Our target is a DUF3168 domain-containing protein from Rhodovulum. The site is a stretch of beta sheet lined with tryptophans and aliphatic side chains, bordered by loops and an arginine-rich helix.

Here is the target: MRARLRADPGVAALAGERVNWDAHPQGAPRPALVLHLIAGAPGRTLTGPDGLWTGRIQIDAWARERAGAGALARATIACLNGLSESVIRGLWLASQRRDRAADPDDRTWLYRVSMDFSATWRER

And here is our starting design, a 68-residue minibinder: SAFSHADRFLLALQSDEFGVDADEVFRLTKEMPLSRSEKERFMKEAKAVDSREEFRALLKKFKGISDN

Predicted starting complex, target first:
């Protein structure tokens, strides 16, 4: 996930290598992507009858401007939506939402597009 | 301690990304029971790998810990 997004020309043009699991590094600029595995009841998925598993990942596109967060989210969706590979059988956008948060370090707004992707994989 | 569905999803994602045989990865996770803290450390390190060689080294480290 992280290396694929970093290598994608559309994502890299906006976020560079600023794609990270769990937290954005302190002092690093935006735009940036933060990846979260969804754990617990809503993110925990069921096995299918043929050994297919399902999972959910939240990907946050952060930017200092609302349009920047939107552009990075569109590039992320273009990279990932409908992906099918040898292990990941399907990956699709399940939902998205837009919000903002105050940056605790400098009292400015940070804009977010939060994307939930669902995936299936085979496990024997 | 058993690996969660979220843990298995990460391992599937990393196996695809780095071209490692996912069936082998899942087999290794079943064969070597880890404590909760060891599993948490493994999963944290799995998020940090950036190459096939780093992922393979992590898998070897994990198996070596389990064998000892």
């Amino acid at each position: 996930m992280r290396a694929r997004l970093r290598a994608d020309p559309g994502v890299a043009a906006l976020a560079g290598e600023r794609v990270n699991w769990d937290a954005h590094p302190q002092g690093a600029p935006r735009p940036a992507l933060v990846l979260h595995l969804i754990a617990g009841a809503p993110g925990r998925t069921l096995t299918g009858p043929d050994g297919l598993w399902t999972g959910r990942i939240q990907i946050d596109a952060w930017a200092r401007e609302r349009a920047g967060a939107g552009a990075l989210a569109r590039a992320t969706i273009a990279c990932l939506n409908g992906l099918s590979e040898s292990v990941i059988r399907g990956l699709w956008l399940a939902s998205q939402r837009r919000d903002r948060a105050a940056d605790p370090d400098d009292r400015t707004w940070l804009y977010r597009v939060s994307m939930d992707f669902s995936a299936t994989w085979r496990e024997r | 301690s058993a690996f969660s569905h979220a843990d298995r999803f990460l391992l599937a994602l990393q196996s695809d990304e780095f071209g490692v045989d996912a069936d082998e990865v899942f087999r290794l996770t079943k064969e070597m029971p880890l404590s909760r803290s060891e599993k948490e450390r493994f999963m944290k390190e799995a998020k940090a790998v950036d190459s096939r060689e780093e992922f393979r080294a992590l898998l070897k480290k994990f198996k070596g810990i389990s064998d000892n």

Every structure and binding effect we discuss is computed by a model, not measured.

The binder's first helix lies across the sheet, setting F9 among target L37, G55, R56, I57, A119 and W121. From its second helix, F26 also reaches target W121, while its K47 and D50 form salt bridges at the rim. Each mutant is made from the running best and compared with it. Residues belong to the binder unless I call them the target's.

## Mutant 1

We begin with H5->S + D16->H + K47->R, which the calculation disfavors. D16, on the first helix, hydrogen-bonds to target S86 and the backbone of target V87 and I88. Histidine trades that network for a bond to target E85. Since S5 still meets target W53 and R47 still pairs with target D22, the lost network is my main suspect.

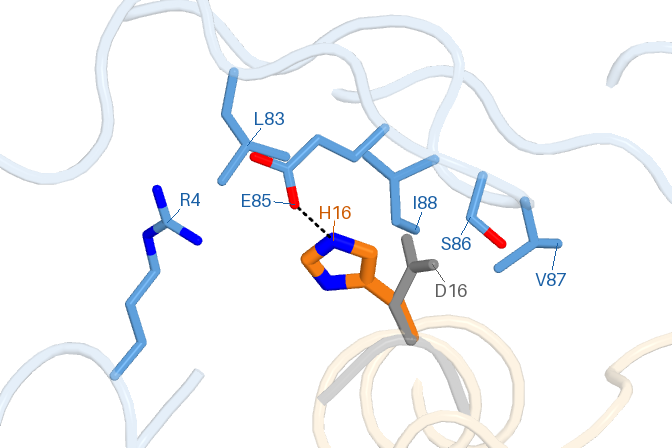
D16->H beside target E85, S86, V87 and I88, with the old side chain gray, the new one orange and target residues blue. Only one of the repeated predictions is pictured each time, with dashes for its possible hydrogen bonds; the text counts only contacts that most of the models share.

## Mutant 2

R8->V + L10->N + A12->Q is strongly disfavored. Originally, R8 pairs with target E123, L10 rests against target W21 and L37, and A12 meets target W121. The model cannot place the mutant reliably, so we have no new contacts to read. Putting polar amides against a greasy surface is a plausible cost.

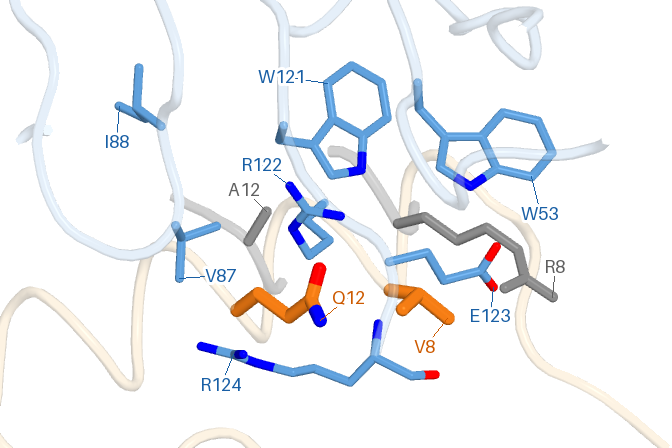
A12->Q and R8->V, with target W53, W121 and E123.

## Mutant 3

The calculation strongly disfavors F9->Y + L10->M + A12->I + F26->N. M10 and I12 keep their predecessors' partners, but tyrosine loses target R56 and I57, and asparagine leaves target W121. K30 also loses its hydrogen bond to the backbone of target R124. Burying a hydroxyl and removing an aromatic ring may both hurt.

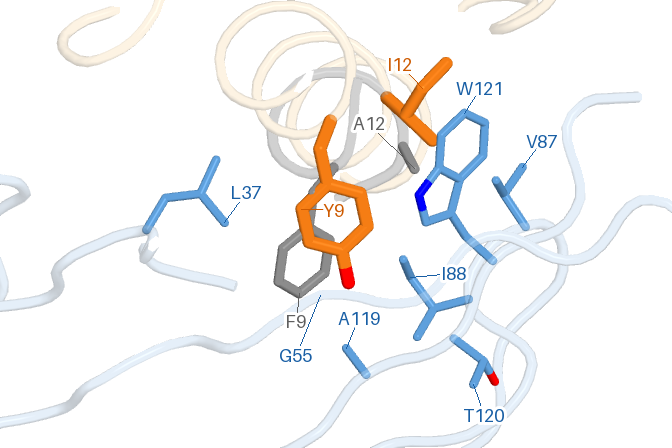
F9->Y and A12->I, with target L37, G55, A119 and W121.

## Mutant 4

Next is A6->V + F9->L + L13->T + K47->E, disfavored by a wide margin. Valine gains contact with target L37 and A39, leucine stays on the sheet, and threonine still meets target I88. On the third helix, however, a salt bridge to target D22 becomes a meeting of negative charges. That repulsion could contribute, as could F26 slipping off target W121.

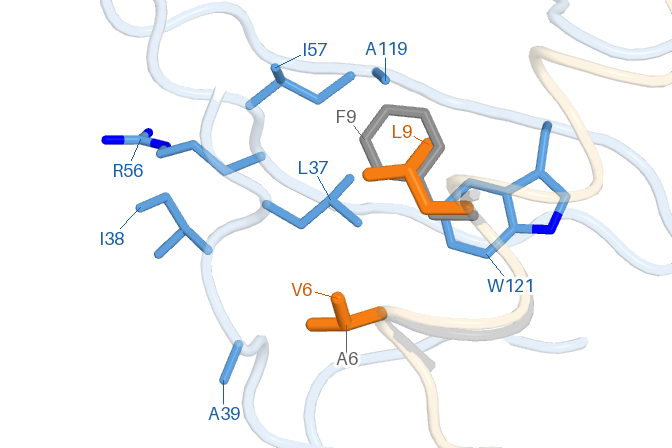
F9->L and A6->V, with target L37, A39, I57 and W121.

## Mutant 5

Now take F9->L + L28->I + S35->T, which the calculation favors. L9 gives up target L37 and R56 but holds target G55, I57, A119 and W121. Meanwhile A6 reaches target L37 and L13 reaches target I57, suggesting that a smaller side chain lets the helix settle. Positions 28 and 35 make no lasting target contact, though they could act through the fold. We carry all three mutations forward as the running best.

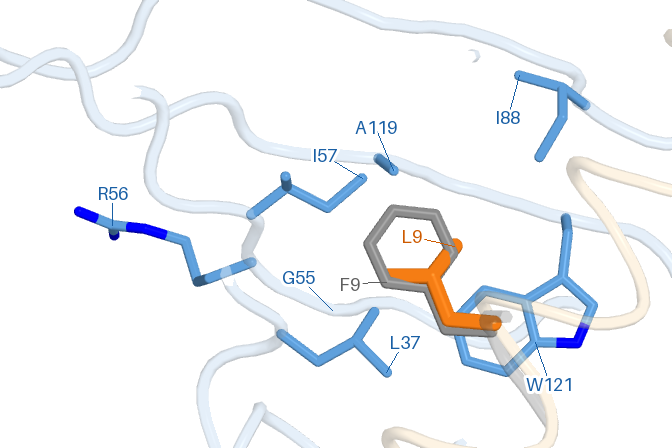
F9->L among target G55, I57, A119 and W121.

## Mutant 6

L13->I + E17->W + K47->E comes out strongly disfavored. E17 hydrogen-bonds to backbone at the start of the target's helix, a natural home for a carboxylate, whereas tryptophan merely leans on target R4. Isoleucine loses target I57, and E47 again puts a negative charge beside target D22. Any of these could matter.

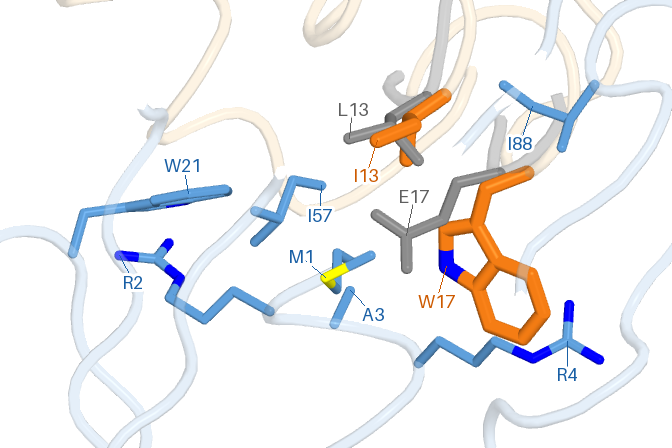
E17->W and L13->I, with target M1, A3, R4 and I57.

## Mutant 7

The calculation disfavors A6->V + L9->K + L10->M + D50->E. M10 keeps its partners, E50 preserves the salt bridges to target R2 and R6, and V6 adds contacts. But lysine leaves target G55, I57 and A119 for target W53, and the binder shifts. I infer that the hydrophobic patch accommodates a charge poorly.

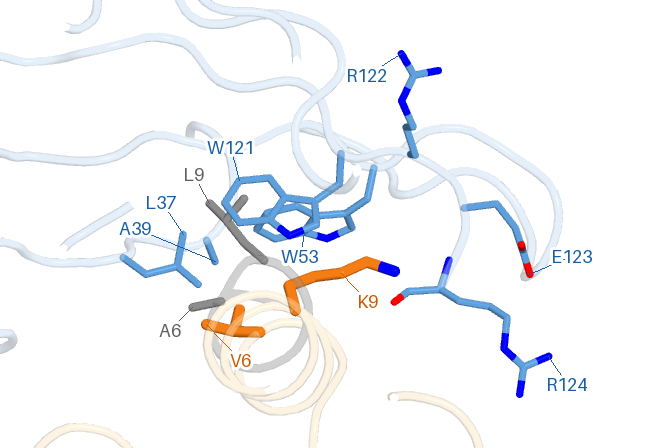
L9->K and A6->V, with target L37, A39, W53 and W121.

## Mutant 8

With L9->I + A12->L + F26->N, we get a strongly disfavored design. The binder moves, I9 loses target G55, I57 and A119, and positions 12 and 26 both leave target W121. Isoleucine is as greasy as leucine but branches closer to the backbone, so shape may matter, alongside the added bulk at 12 and the missing ring at 26.

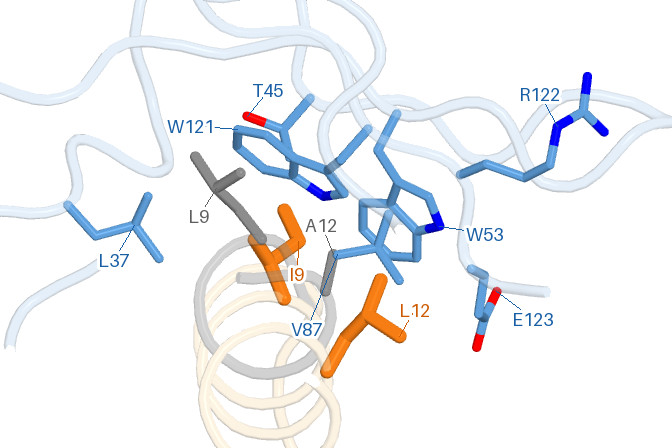
L9->I and A12->L, with target L37, W53, V87 and W121.

## Mutant 9

L9->K + F26->K + D50->Q is disfavored. Once more K9 turns toward target W53 as the binder repositions. K26 finds no stable partner, and neutral Q50 replaces the salt bridges to target R2 and R6 with a hydrogen bond to the latter. Packing and charge pairing change together, so we cannot separate their costs.

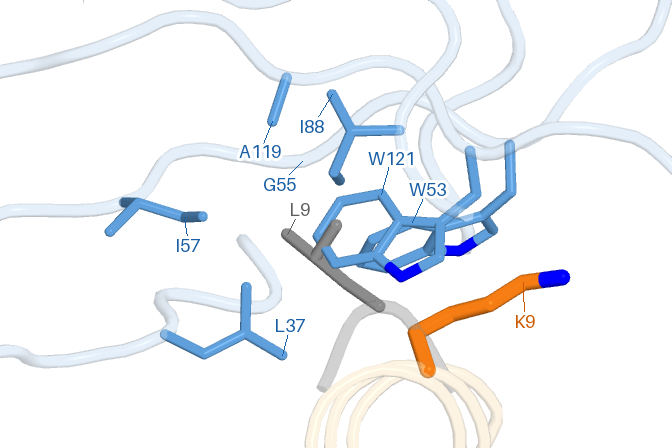
L9->K, with target W53, G55, I57 and W121.

## Mutant 10

For L9->R + L10->A + F26->M, the calculation is strongly unfavorable. No dependable binding arrangement emerges, leaving only chemistry to guide us. Arginine brings a large charged group to the hydrophobic center, alanine removes most of the side chain that covers target W21 and L37, and methionine replaces the ring beside target W121.

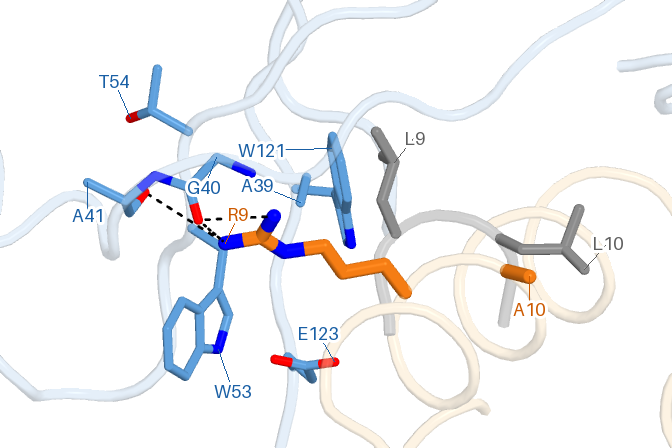
L9->R and L10->A, with target A39, W53 and W121.

## Mutant 11

A6->L + F26->S + K47->T + D50->Y is heavily disfavored. L6 spreads over target L37, I38 and A39, and Y50 hydrogen-bonds to target N20. Yet the salt bridges from 47 and 50 disappear, S26 loses touch with the target, and the binder shifts, taking L9 off target G55, I57 and A119. New contacts at the edge apparently cannot repay those losses.

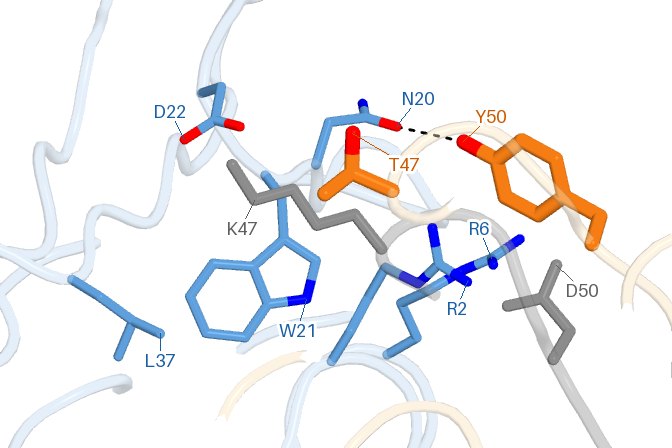
K47->T and D50->Y, with target R2, R6, N20, W21 and D22.

## Mutant 12

A6->P + D7->E + P33->K + R41->E is favored by the calculation. P6 only grazes target L37, the other three positions have no persistent target contact, and L13 gains target W21. The contacts explain little here. Proline may adjust the start of the first helix, or the altered surface charges may help. All four mutations enter the running best.

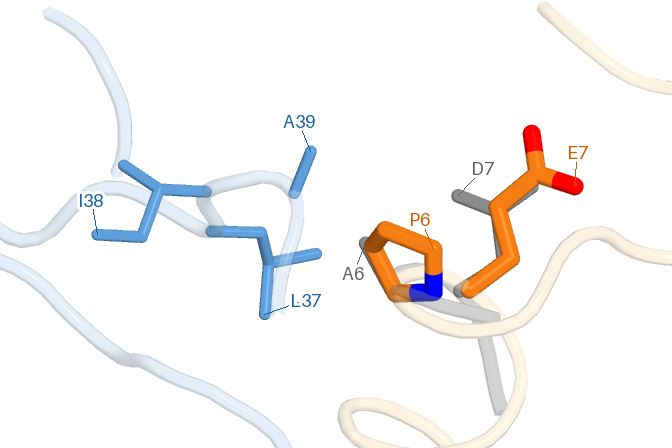
A6->P and D7->E, with target L37, I38 and A39.

## Mutant 13

The calculation is about indifferent to L13->E + E17->Y + A22->V, so the running best stays. E13 loses target W21 and I57 but gains a salt bridge to target R4 and a hydrogen bond to the backbone of target M1. Y17 gives up its backbone bonds and lies against target A3 and R4, while V22 keeps target V87. Perhaps the new glutamate partly takes over the old one's job.

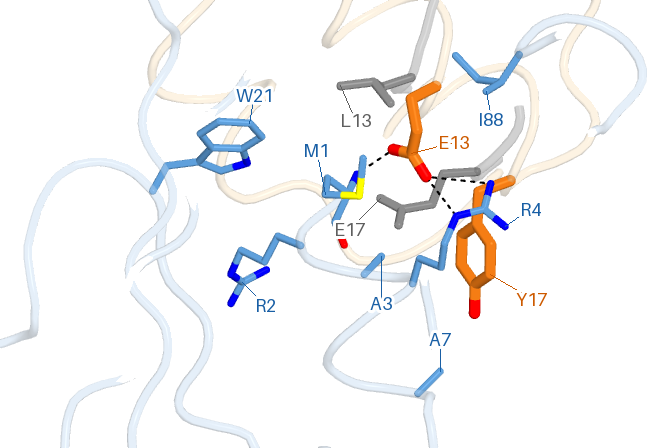
L13->E and E17->Y, with target M1, A3, R4 and I88.

## Mutant 14

P6->K + R8->K + D16->V + M32->K comes out disfavored. K6 adds contact around target I38, K8 preserves the salt bridge to target E123, and position 32 stays out of the interface. Valine's side chain cannot make D16's hydrogen bonds to the backbone of target S86, V87 and I88. As with histidine earlier, losing this grip on the loop is a likely cost.

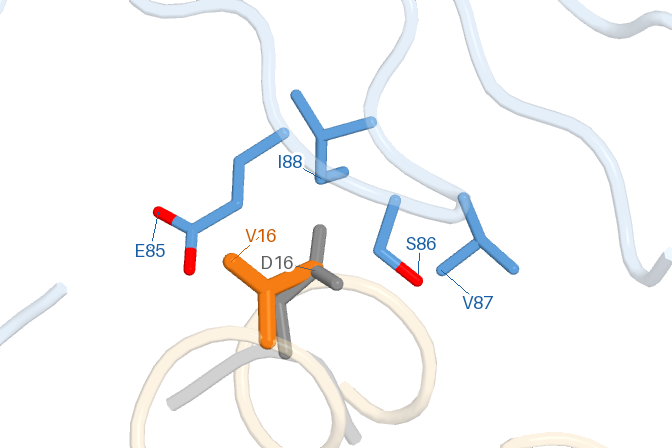
D16->V beside target E85, S86, V87 and I88.

## Mutant 15

The calculation disfavors L9->K + L10->M + L13->M + F26->R. Both methionines retain the leucines' partners. K9 again leaves target G55, I57 and A119, although it hydrogen-bonds to the backbone of target T54. R26 moves from target W121 to target R124, and R8 loses its salt bridge. The new charges look more responsible than the methionines.

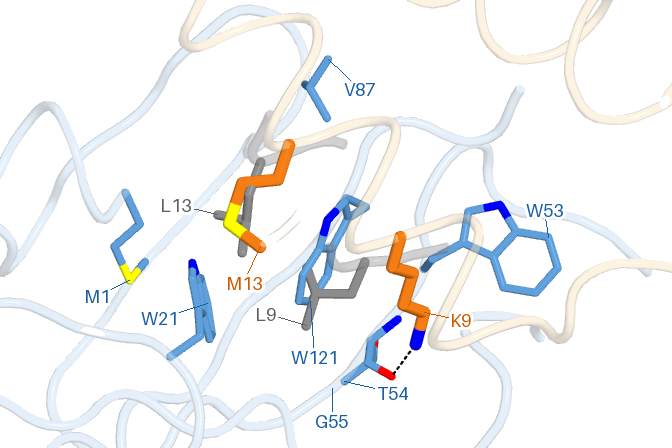
L9->K and L13->M, with target M1, W21, W53, T54 and W121.

## Mutant 16

L10->Q + L13->W + D23->E is disfavored by a large margin. Positions 10 and 13 both lose target W21, with tryptophan reaching instead toward target L80, L83 and L91. E23 gains contact with target R124, but F26 loses target W121. The bulky ring finds new surface, possibly at the expense of covering those target tryptophans.

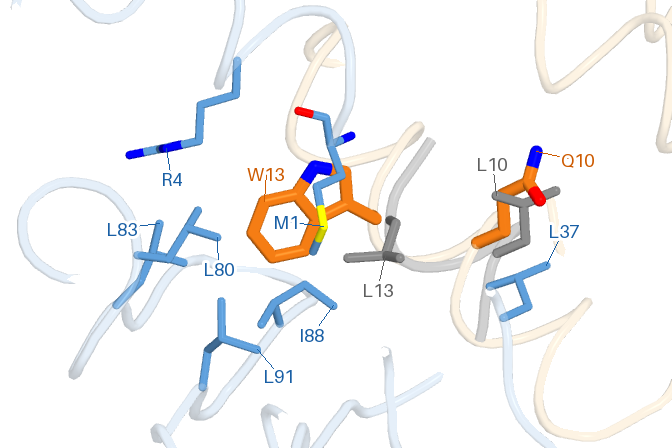
L13->W and L10->Q, with target L37, L80, L83, I88 and L91.

## Mutant 17

Then comes L9->Y + L10->I + S15->A + F26->Y, which is strongly disfavored. The predicted placement is too uncertain to interpret. In the running best, S15 only brushes target V87, while the other three positions cover hydrophobic surface. Both mutants with tyrosine at 9 fare badly, hinting at a poor fit, though neither isolates it.

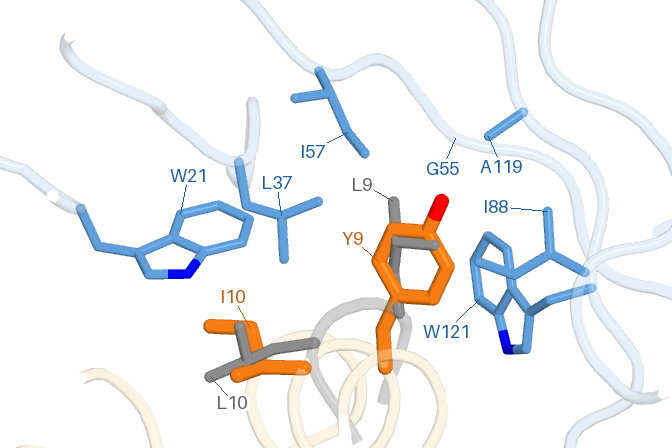
L9->Y and L10->I, with target W21, L37, I57 and W121.

## Mutant 18

R8->Y + L10->F + A57->S is roughly neutral in the calculation, and we do not carry it forward. F10 covers target W21 and L37 as leucine does, and position 57, on the fourth helix, is outside the interface. Y8 loses the salt bridge to target E123. Either that bridge matters little, or gains such as F26 meeting target V87 offset it.

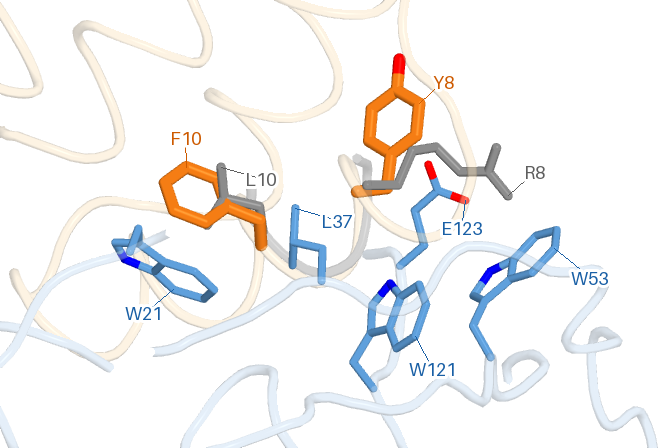
L10->F and R8->Y, with target W21, L37, W121 and E123.

## Mutant 19

The calculation strongly disfavors R8->S + A12->E + A22->E. S8 lets go of target E123, while both glutamates reach target R124, E12 through a salt bridge. However, D16 loses its bonds to the backbone of target S86 and I88, and L13 loses target M1. Crowding acids here seems to disturb more than the new pairing returns.

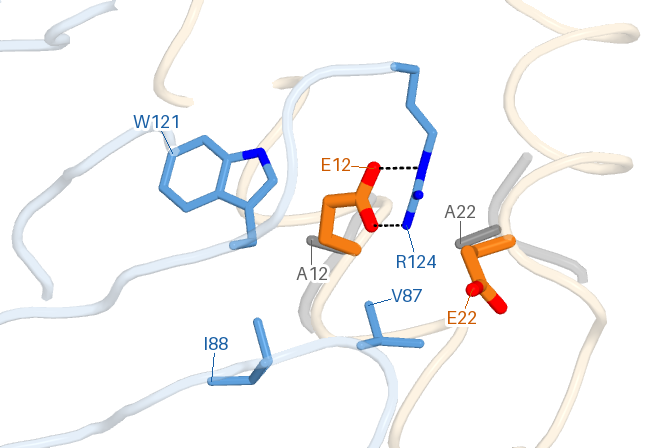
A12->E and A22->E, with target V87, W121 and R124.

## The design and its lessons

Our overall best is mutant 12, which carries A6->P + D7->E + F9->L + L28->I + P33->K + S35->T + R41->E. It is predicted to bind better than the start, with a confidently modelled interface.

Here is its sequence: SAFSHPERLLLALQSDEFGVDADEVFRITKEMKLTRSEKEEFMKEAKAVDSREEFRALLKKFKGISDN

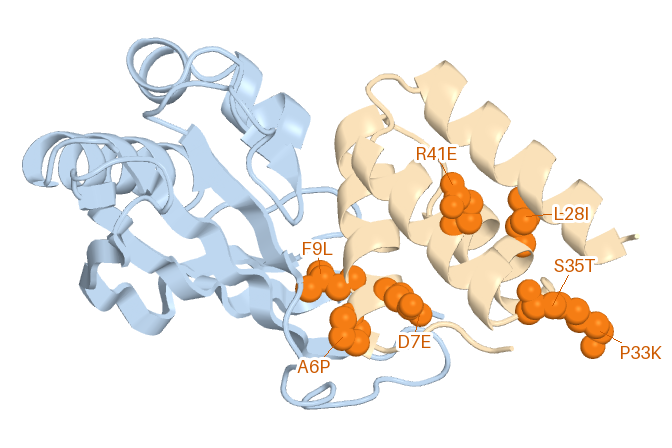
The final complex, with the target pale blue, the binder pale orange and side chains that differ from the start as orange spheres.

So what does this target want? Because mutations always come in groups, each preference is an inference. At the center, the predictions favor leucine at 9, seated against target G55, I57, A119 and W121. Phenylalanine also fits there, but every mutant with lysine, arginine, tyrosine or isoleucine is disfavored. Beside target W121, they favor a small alanine at 12 and phenylalanine at 26. Position 10 suits leucine or phenylalanine over target W21 and L37. Leucine at 13 extends this hydrophobic face, although glutamate is tolerated in the company of Y17 and V22.

Around the rim, the predictions favor carboxylates that grip target backbone: D16 at the loop around target V87, and E17 at the target's amino terminus. They also favor matched charges, with K47 facing target D22 and D50 facing target R2 and R6, while R8 appears more negotiable. They argue against charge at 9, bulk at 12, polar replacements at 10 or 26, and an acid at 47, and against any new edge contact that pulls the first helix from its seat on the sheet.